Interviewer: The target is the HigA family addiction module antidote protein from Sutterella: MAQQNKGKGRSRRSGSGSTKGQNTLQHPGAVLAQILEDTPTALAAKWFSLSEAELLAVLEGRAPMTAAMAQQAGAVFGTGSAPWLEMQSAWDAAHAETNAPQH

The starting nanobody, numbered sequentially along its chain, is: EVQLVESGGGLVQPGGSLTLSCAASGSTVSFYMMAWYRQAPGKKRELVAGIIRNGITYYMDSVKGRFTISRDNAKNSVYLQMNSLRAEDTAVYYCTAKRVDARTLATSTYWGQGTLVTVSS

Predicted complex (target, then binder):
Amino acid sequence: MAQQNKGKGRSRRSGSGSTKGQNTLQHPGAVLAQILEDTPTALAAKWFSLSEAELLAVLEGRAPMTAAMAQQAGAVFGTGSAPWLEMQSAWDAAHAETNAPQH
Amino acid sequence: EVQLVESGGGLVQPGGSLTLSCAASGSTVSFYMMAWYRQAPGKKRELVAGIIRNGITYYMDSVKGRFTISRDNAKNSVYLQMNSLRAEDTAVYYCTAKRVDARTLATSTYWGQGTLVTVSS
């Protein structure tokens, strides 16, 4: 309990043959937050045609990055939508069995 | 190998105008953001104005209404029109550009060497 988060368990990358699937399996919103850095959320929301609340939910991992948002991120950053869609799909697959799909 | 080259700095009287230009060369890389920062002696560098690929702009409060940023994507260039200049606008102005790598999503930031703007009577 006194252990202070230093050394956030950054996975060690093996330099010798470990390949594929080395991404940290982040929610795409976390990657987007890193890109945006200190950009005000209200300003960035306009870039994606979202409300500030909608953008915050994605940045905090509380809502998925939708296909429409992935297209906007691809257009804004010039990356295309594919890397964003791939991250969201990987996130969803890793969390599928923990979802409670009730209704 | 991306190079940003600023031009248009100089000495101008208070109330005067200057246009700063910045051209990116060495690559056809598409930048999601191009921006101007400035740094006066003894002060921290501050963002003055920025523009993203879709044309949305941002300005620091002290320059709103006086400065206008624009970009020409075909020339990979960004401009800062500075009107109603004041002594406190004296600084070295730096062009910067940011891109995101489509494969890794890593951010790259590039800086020009700066152009001096002096506002003095």

Designer: All the structures and binding effects I describe are predictions, not measurements.

Interviewer: Does the binder lose or gain affinity with I52→V and L105→T?

Designer: It loses predicted affinity. In CDR3, L105 rests against the target's V31, T79, P83, W84 and M87, and threonine keeps only V31. In CDR2, V52 retains target W47 and adds V76 as the pose shifts. The lost hydrophobic packing looks like the cost, although the two mutations aren't separated.

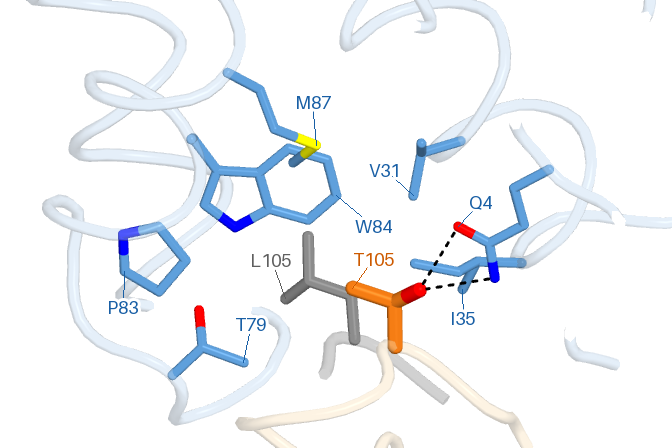
L105→T beside target V31, T79, P83, W84 and M87, with the old side chain gray, the new one orange and target residues blue. Each close-up shows one of several predicted models, with close polar atoms joined by dashes; some don't hold up in repeat predictions, and the text doesn't count them.

Interviewer: Is binding enhanced by A102→T?

Designer: No, it is predicted to be essentially unaltered. This CDR3 alanine sits against target T79, whereas threonine, in a shifted pose, only grazes G78, T79 and P83. Ties leave the incumbent in place, so we keep the starting design.

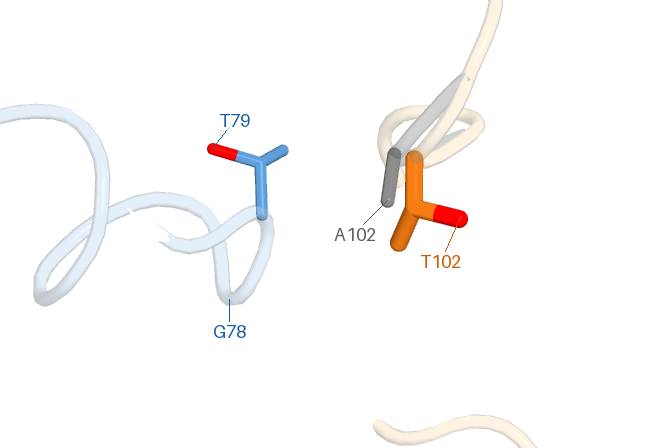
A102→T beside target G78 and T79.

Interviewer: Would Y32→F with L105→S bind any differently?

Designer: Yes, far more weakly in the model. F32 in CDR1 keeps tyrosine's contacts with target I35 and F77, but S105 merely brushes the patch that leucine covers, and the pose moves. Again, I infer that a small polar side chain suits that greasy surface poorly.

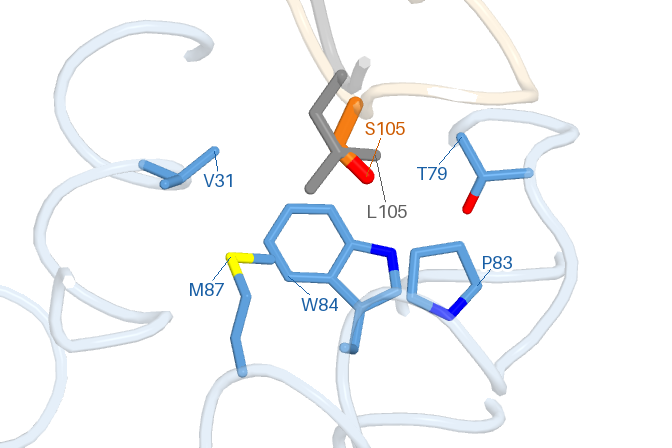
L105→S with target V31, T79, P83, W84 and M87.

Interviewer: Which way does affinity move with I56→V and Y58→E?

Designer: Computed affinity stays put. Both positions are in CDR2 and keep their partners through a shift in pose: 56 meets target W47, and 58 meets L43. Glutamate adds a salt bridge to target K46, which perhaps offsets giving up an aromatic ring.

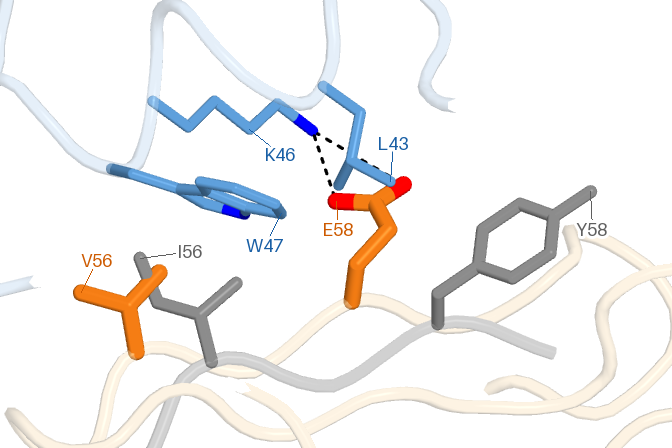
Y58→E and I56→V near target L43, K46 and W47.

Interviewer: Should Y32→D with I52→Y go into affinity maturation?

Designer: No, the pair is predicted to undermine binding. Y52 keeps target W47 and reaches F77, but D32 loses I35 and hardly meets F77. The pose shifts, and the binder's V100 also comes off F77. A charge beside those nonpolar residues could be responsible, as could the bulk at 52.

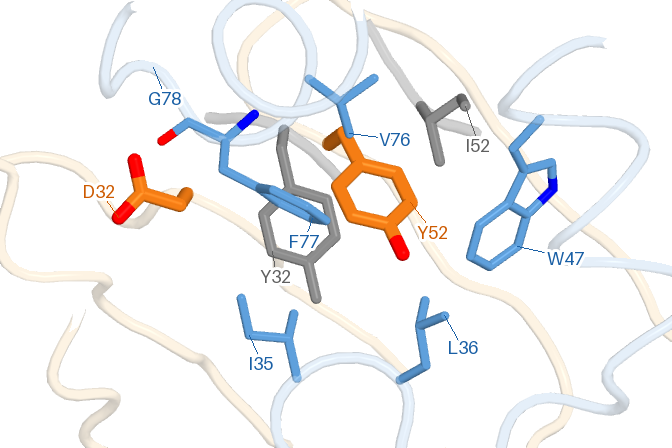
I52→Y and Y32→D near target I35, W47, V76 and F77.

Interviewer: Does Y58→F with T109→R help or hurt?

Designer: It helps predicted binding, and this candidate becomes the incumbent. F58 keeps target L43 and adds W47. In CDR3, T109 has no stable partner, while arginine forms a salt bridge with target E37. Both changes make chemical sense, so I can't credit just one.

The binder also resettles. Its M33, L47 and M60 pick up target F77, D38 and P40, respectively, while its Y32 leaves I35 and F77, and its I56 leaves W47.

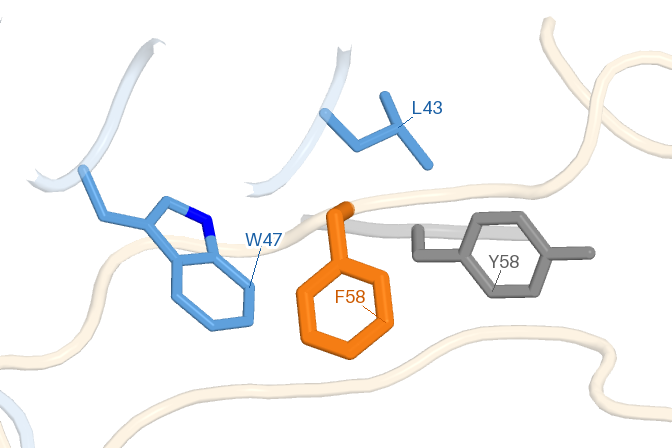
Y58→F beside target L43 and W47.

Interviewer: Against that incumbent, does I52→A with R53→Y lose or gain affinity?

Designer: It gains predicted affinity, and both CDR2 mutations carry forward. A52 gives up target W47 but keeps V76. R53 hydrogen-bonds to the backbone of target F77 and touches G78; Y53 lies against both and makes a backbone-to-backbone hydrogen bond with V76. The binder's N54 gains packing and a similar bond with target A75, though its L47 leaves D38. Together, the mutations may let the loop lie more closely along the target backbone.

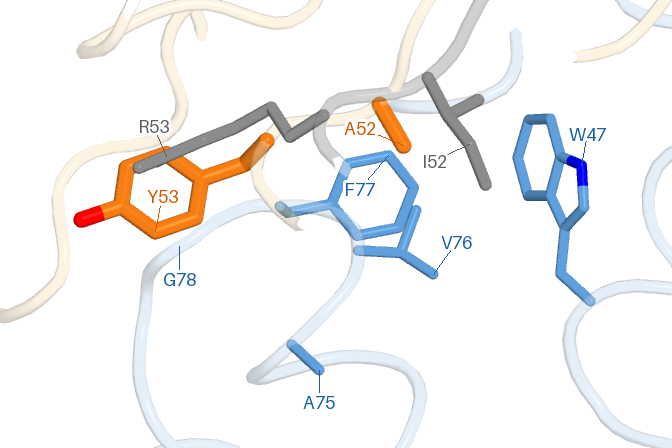
R53→Y and I52→A with target W47, A75, V76, F77 and G78.

Interviewer: Do M33→E and F58→Y enhance binding?

Designer: No, modelled binding is about the same. Y58 keeps target L43 and W47. In CDR1, E33 loses methionine's packing against W47 and only skims F77. The binder's N54 takes over the target V76 contact from A52 and loses its hydrogen bond to A75. The contacts don't explain why these losses cost so little.

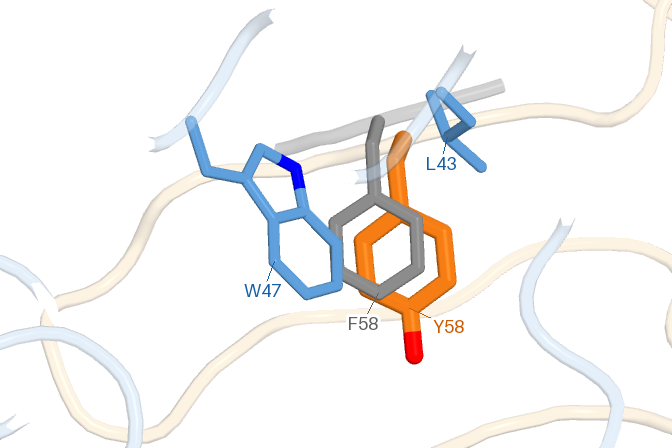
F58→Y beside target L43 and W47.

Interviewer: Would Y53→R alone make any difference?

Designer: Essentially none is predicted. Arginine keeps the backbone bond to target V76 and the contacts with F77 and G78, and also leans on V76. A backbone bond needs no particular side chain, which may explain the tolerance. Y53 stays.

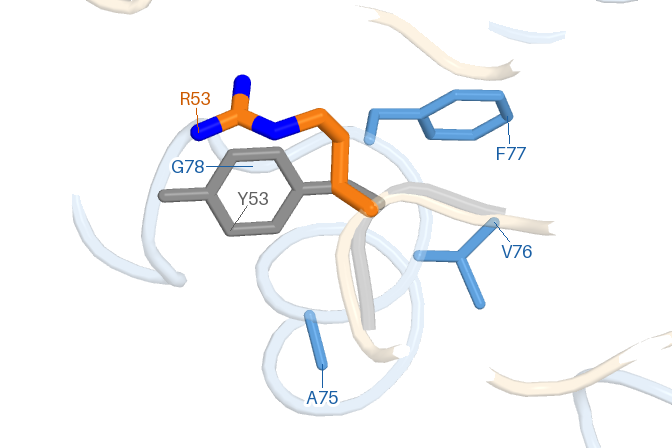
Y53→R with target A75, V76, F77 and G78.

Interviewer: Where does affinity go with I56→L?

Designer: Upward in the prediction, making this the new incumbent. I56 has no lasting contact in the current pose, whereas leucine reaches target W47. The two are the same size, so branching farther from the backbone probably puts the methyl groups within reach of the indole ring.

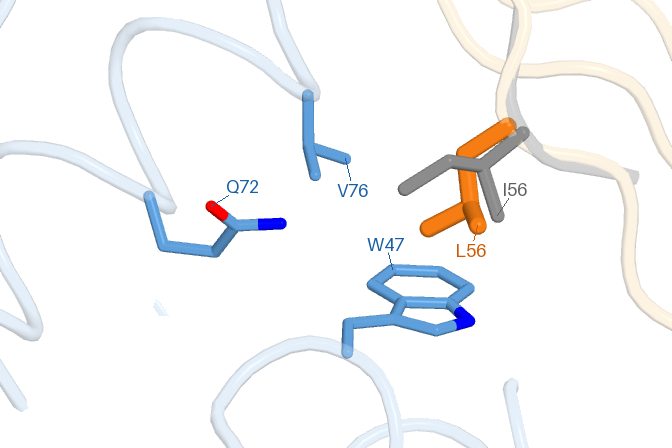
I56→L near target W47, Q72 and V76.

Interviewer: Should N54→L with K98→N be carried forward?

Designer: No, predicted binding falls sharply. L54 still touches target A75 but loses the backbone bond. In CDR3, K98 has a salt bridge to target E37 and a hydrogen bond to the I35 backbone, and the shorter, neutral asparagine makes neither. The binder's Y53 and L56 also lose F77 and W47. New contacts from its F58 to V76 and T107 to I35 evidently don't compensate. Either mutation could be costly.

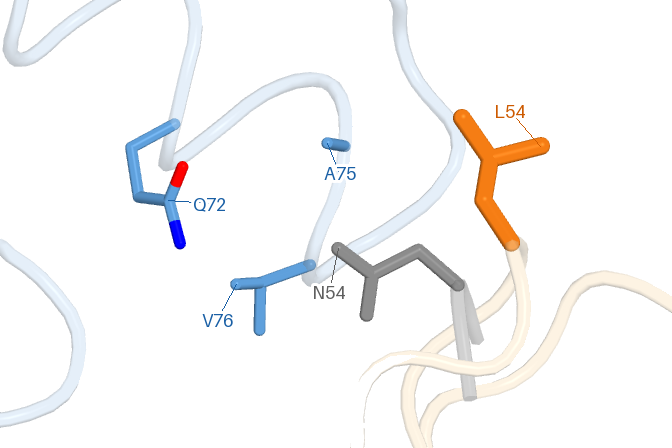
N54→L near target Q72, A75 and V76.

Interviewer: Does L56→N with R109→Q help or hurt?

Designer: It hurts computed binding. N56 loses target W47. R109 bridges to both E37 and D38 on the target, while neutral glutamine only grazes D38. The pose shifts, taking the binder's K64 away from the like-charged target K46, but also breaking the bridge from K98 to E37. Lost packing and lost charge pairing may both contribute.

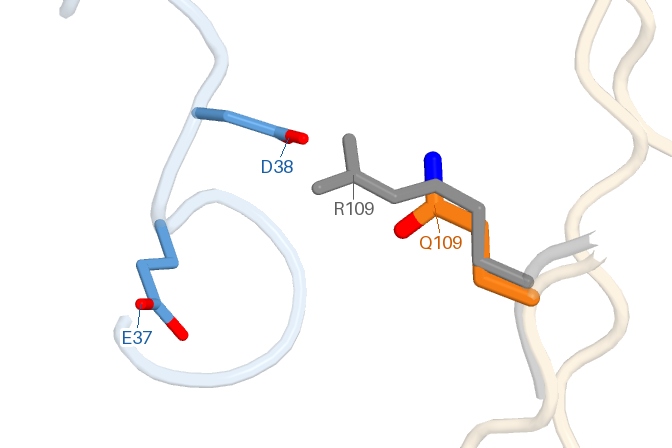
R109→Q beside target E37 and D38.

Interviewer: Is affinity lost or gained with F58→P?

Designer: A great deal is lost in the prediction. Proline still touches target L43 and W47, but the binder's M33 loses W47 and its M60 loses P40, while T107 gains I35. Proline restricts the backbone and lacks an amide hydrogen, so I suspect it distorts the strand and disturbs the packing around it.

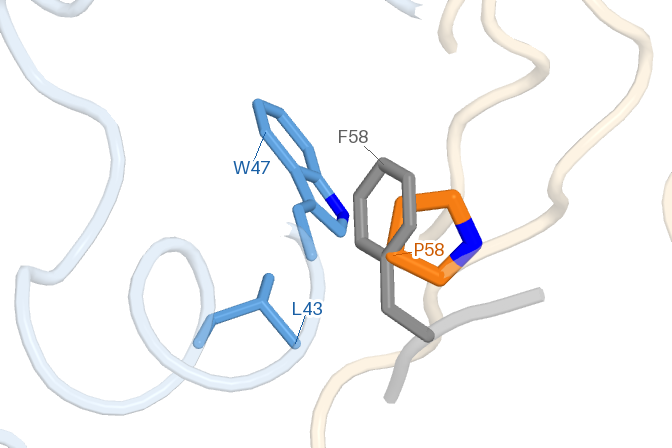
F58→P beside target L43 and W47.

Interviewer: Is binding enhanced by T107→V?

Designer: No, it is essentially unchanged in the model. This CDR3 threonine just brushes target I35, and replacing its hydroxyl with a methyl gives a fuller contact. That addition seems too small to matter, and T107 stays.

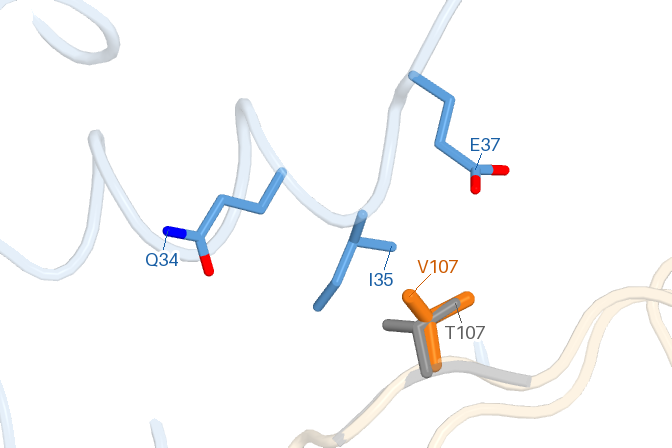
T107→V near target Q34, I35 and E37.

Interviewer: Would a candidate with F58→Y and A102→P bind differently from the incumbent?

Designer: No real difference is expected. Y58 keeps target L43 and W47, and P102 keeps T79. An extra hydroxyl at 58 again looks acceptable, and the CDR3 loop appears to accommodate proline at 102.

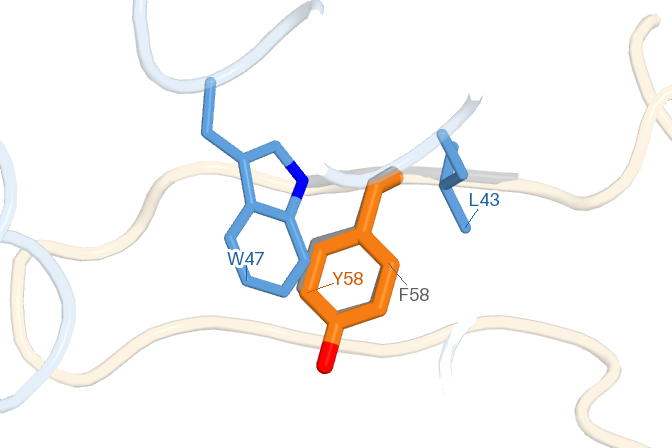
F58→Y with target L43 and W47.

Interviewer: Which direction does affinity take with L105→F?

Designer: Neither; the prediction holds level. Phenylalanine keeps target V31, P83, W84 and M87 and trades T79 for I35. Set beside the threonine and serine candidates, this suggests the patch needs hydrophobic bulk and is flexible about its shape.

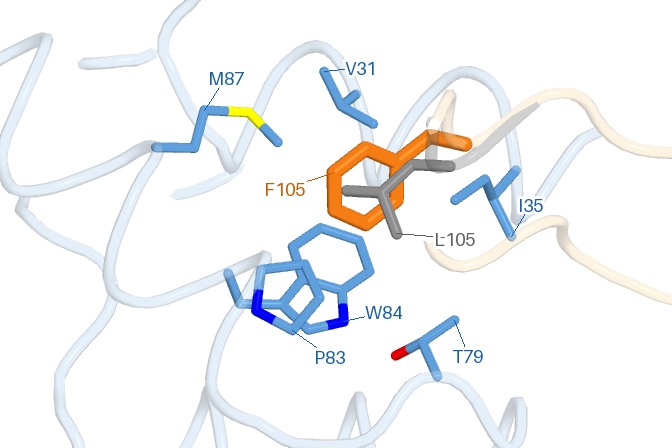
L105→F among target V31, I35, T79, P83, W84 and M87.

Interviewer: Should T107→V with R109→H go into maturation?

Designer: It's optional, since predicted binding seems unaffected, and the incumbent stays. V107 again settles against target I35. H109 replaces arginine's salt bridges to E37 and D38 with a hydrogen bond to E37. That bond may suffice, or valine may be covering a small loss.

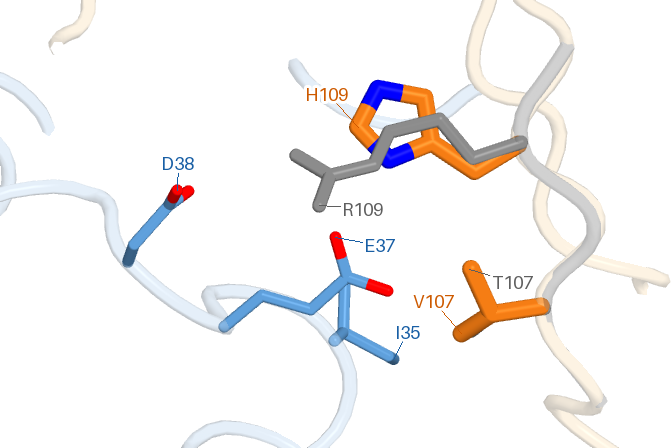
R109→H and T107→V near target I35, E37 and D38.

Interviewer: Does N54→F help or hurt?

Designer: It hurts predicted binding badly. F54 touches target A75 without the backbone bond, and the binder's L56 loses W47, just as in the candidate with leucine at 54. Separating binder K64 from target K46 doesn't rescue it. The hydrogen bond is unlikely to be the whole story, because the M33→E and F58→Y candidate loses it with no clear penalty. I infer that a bulky hydrophobic residue here unseats the loop.

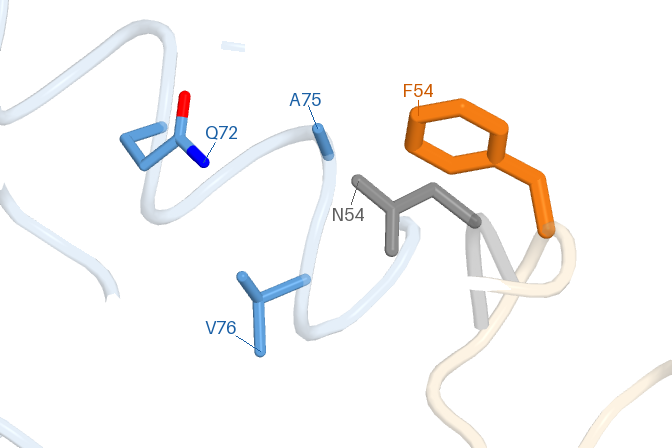
N54→F near target Q72, A75 and V76.

Interviewer: Does A52→S with Y53→R lose or gain affinity?

Designer: It loses modelled affinity. Both positions keep their contacts along target V76, F77 and G78, and binder T107 gains I35, but N54 loses its backbone bond to A75. Y53→R alone is neutral in an earlier incumbent, so I suspect the polar serine beside nonpolar V76, though the combination could be responsible.

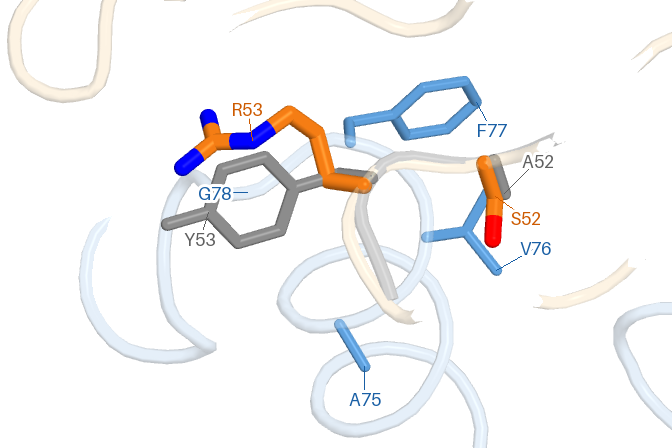
Y53→R and A52→S with target A75, V76, F77 and G78.

Interviewer: Which design ranks highest overall?

Designer: The one carrying I52→A, R53→Y, I56→L, Y58→F and T109→R. It is predicted to bind far better than the start, with a confidently modelled interface. Its sequence is: EVQLVESGGGLVQPGGSLTLSCAASGSTVSFYMMAWYRQAPGKKRELVAGIAYNGLTFYMDSVKGRFTISRDNAKNSVYLQMNSLRAEDTAVYYCTAKRVDARTLATSRYWGQGTLVTVSS

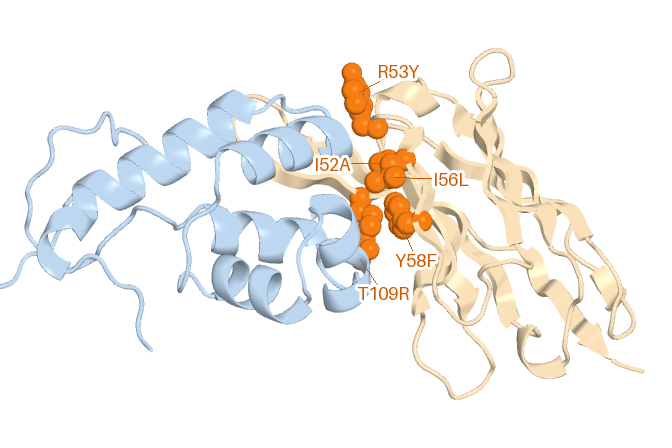
The whole final complex, with the target pale blue, the binder pale orange and side chains that differ from the start as orange spheres.

Interviewer: What does this target want from a binder?

Designer: The predictions favor covering its hydrophobic surfaces. That means leucine or phenylalanine at binder position 105 against target V31, P83, W84 and M87, an aromatic ring at 58 against L43 and W47, and leucine at 56 reaching W47. The binder's V100 adds packing against target I35, F77 and T79, though no candidate varies it.

They also favor a CDR2 that follows the target backbone from A75 to G78, with alanine at 52, tyrosine or arginine at 53, and asparagine at 54. Opposite the acidic target E37 and D38, they favor the binder's K98 and R109, with histidine tolerated at 109 alongside V107. Binder positions 102 and 107 allow some freedom.

The clearest things to avoid are proline at 58 and hydrophobic bulk at 54. From paired mutations, and so less certainly, the predictions also disfavor small polar residues at 105, serine at 52, and neutral amides at 56, 98 and 109.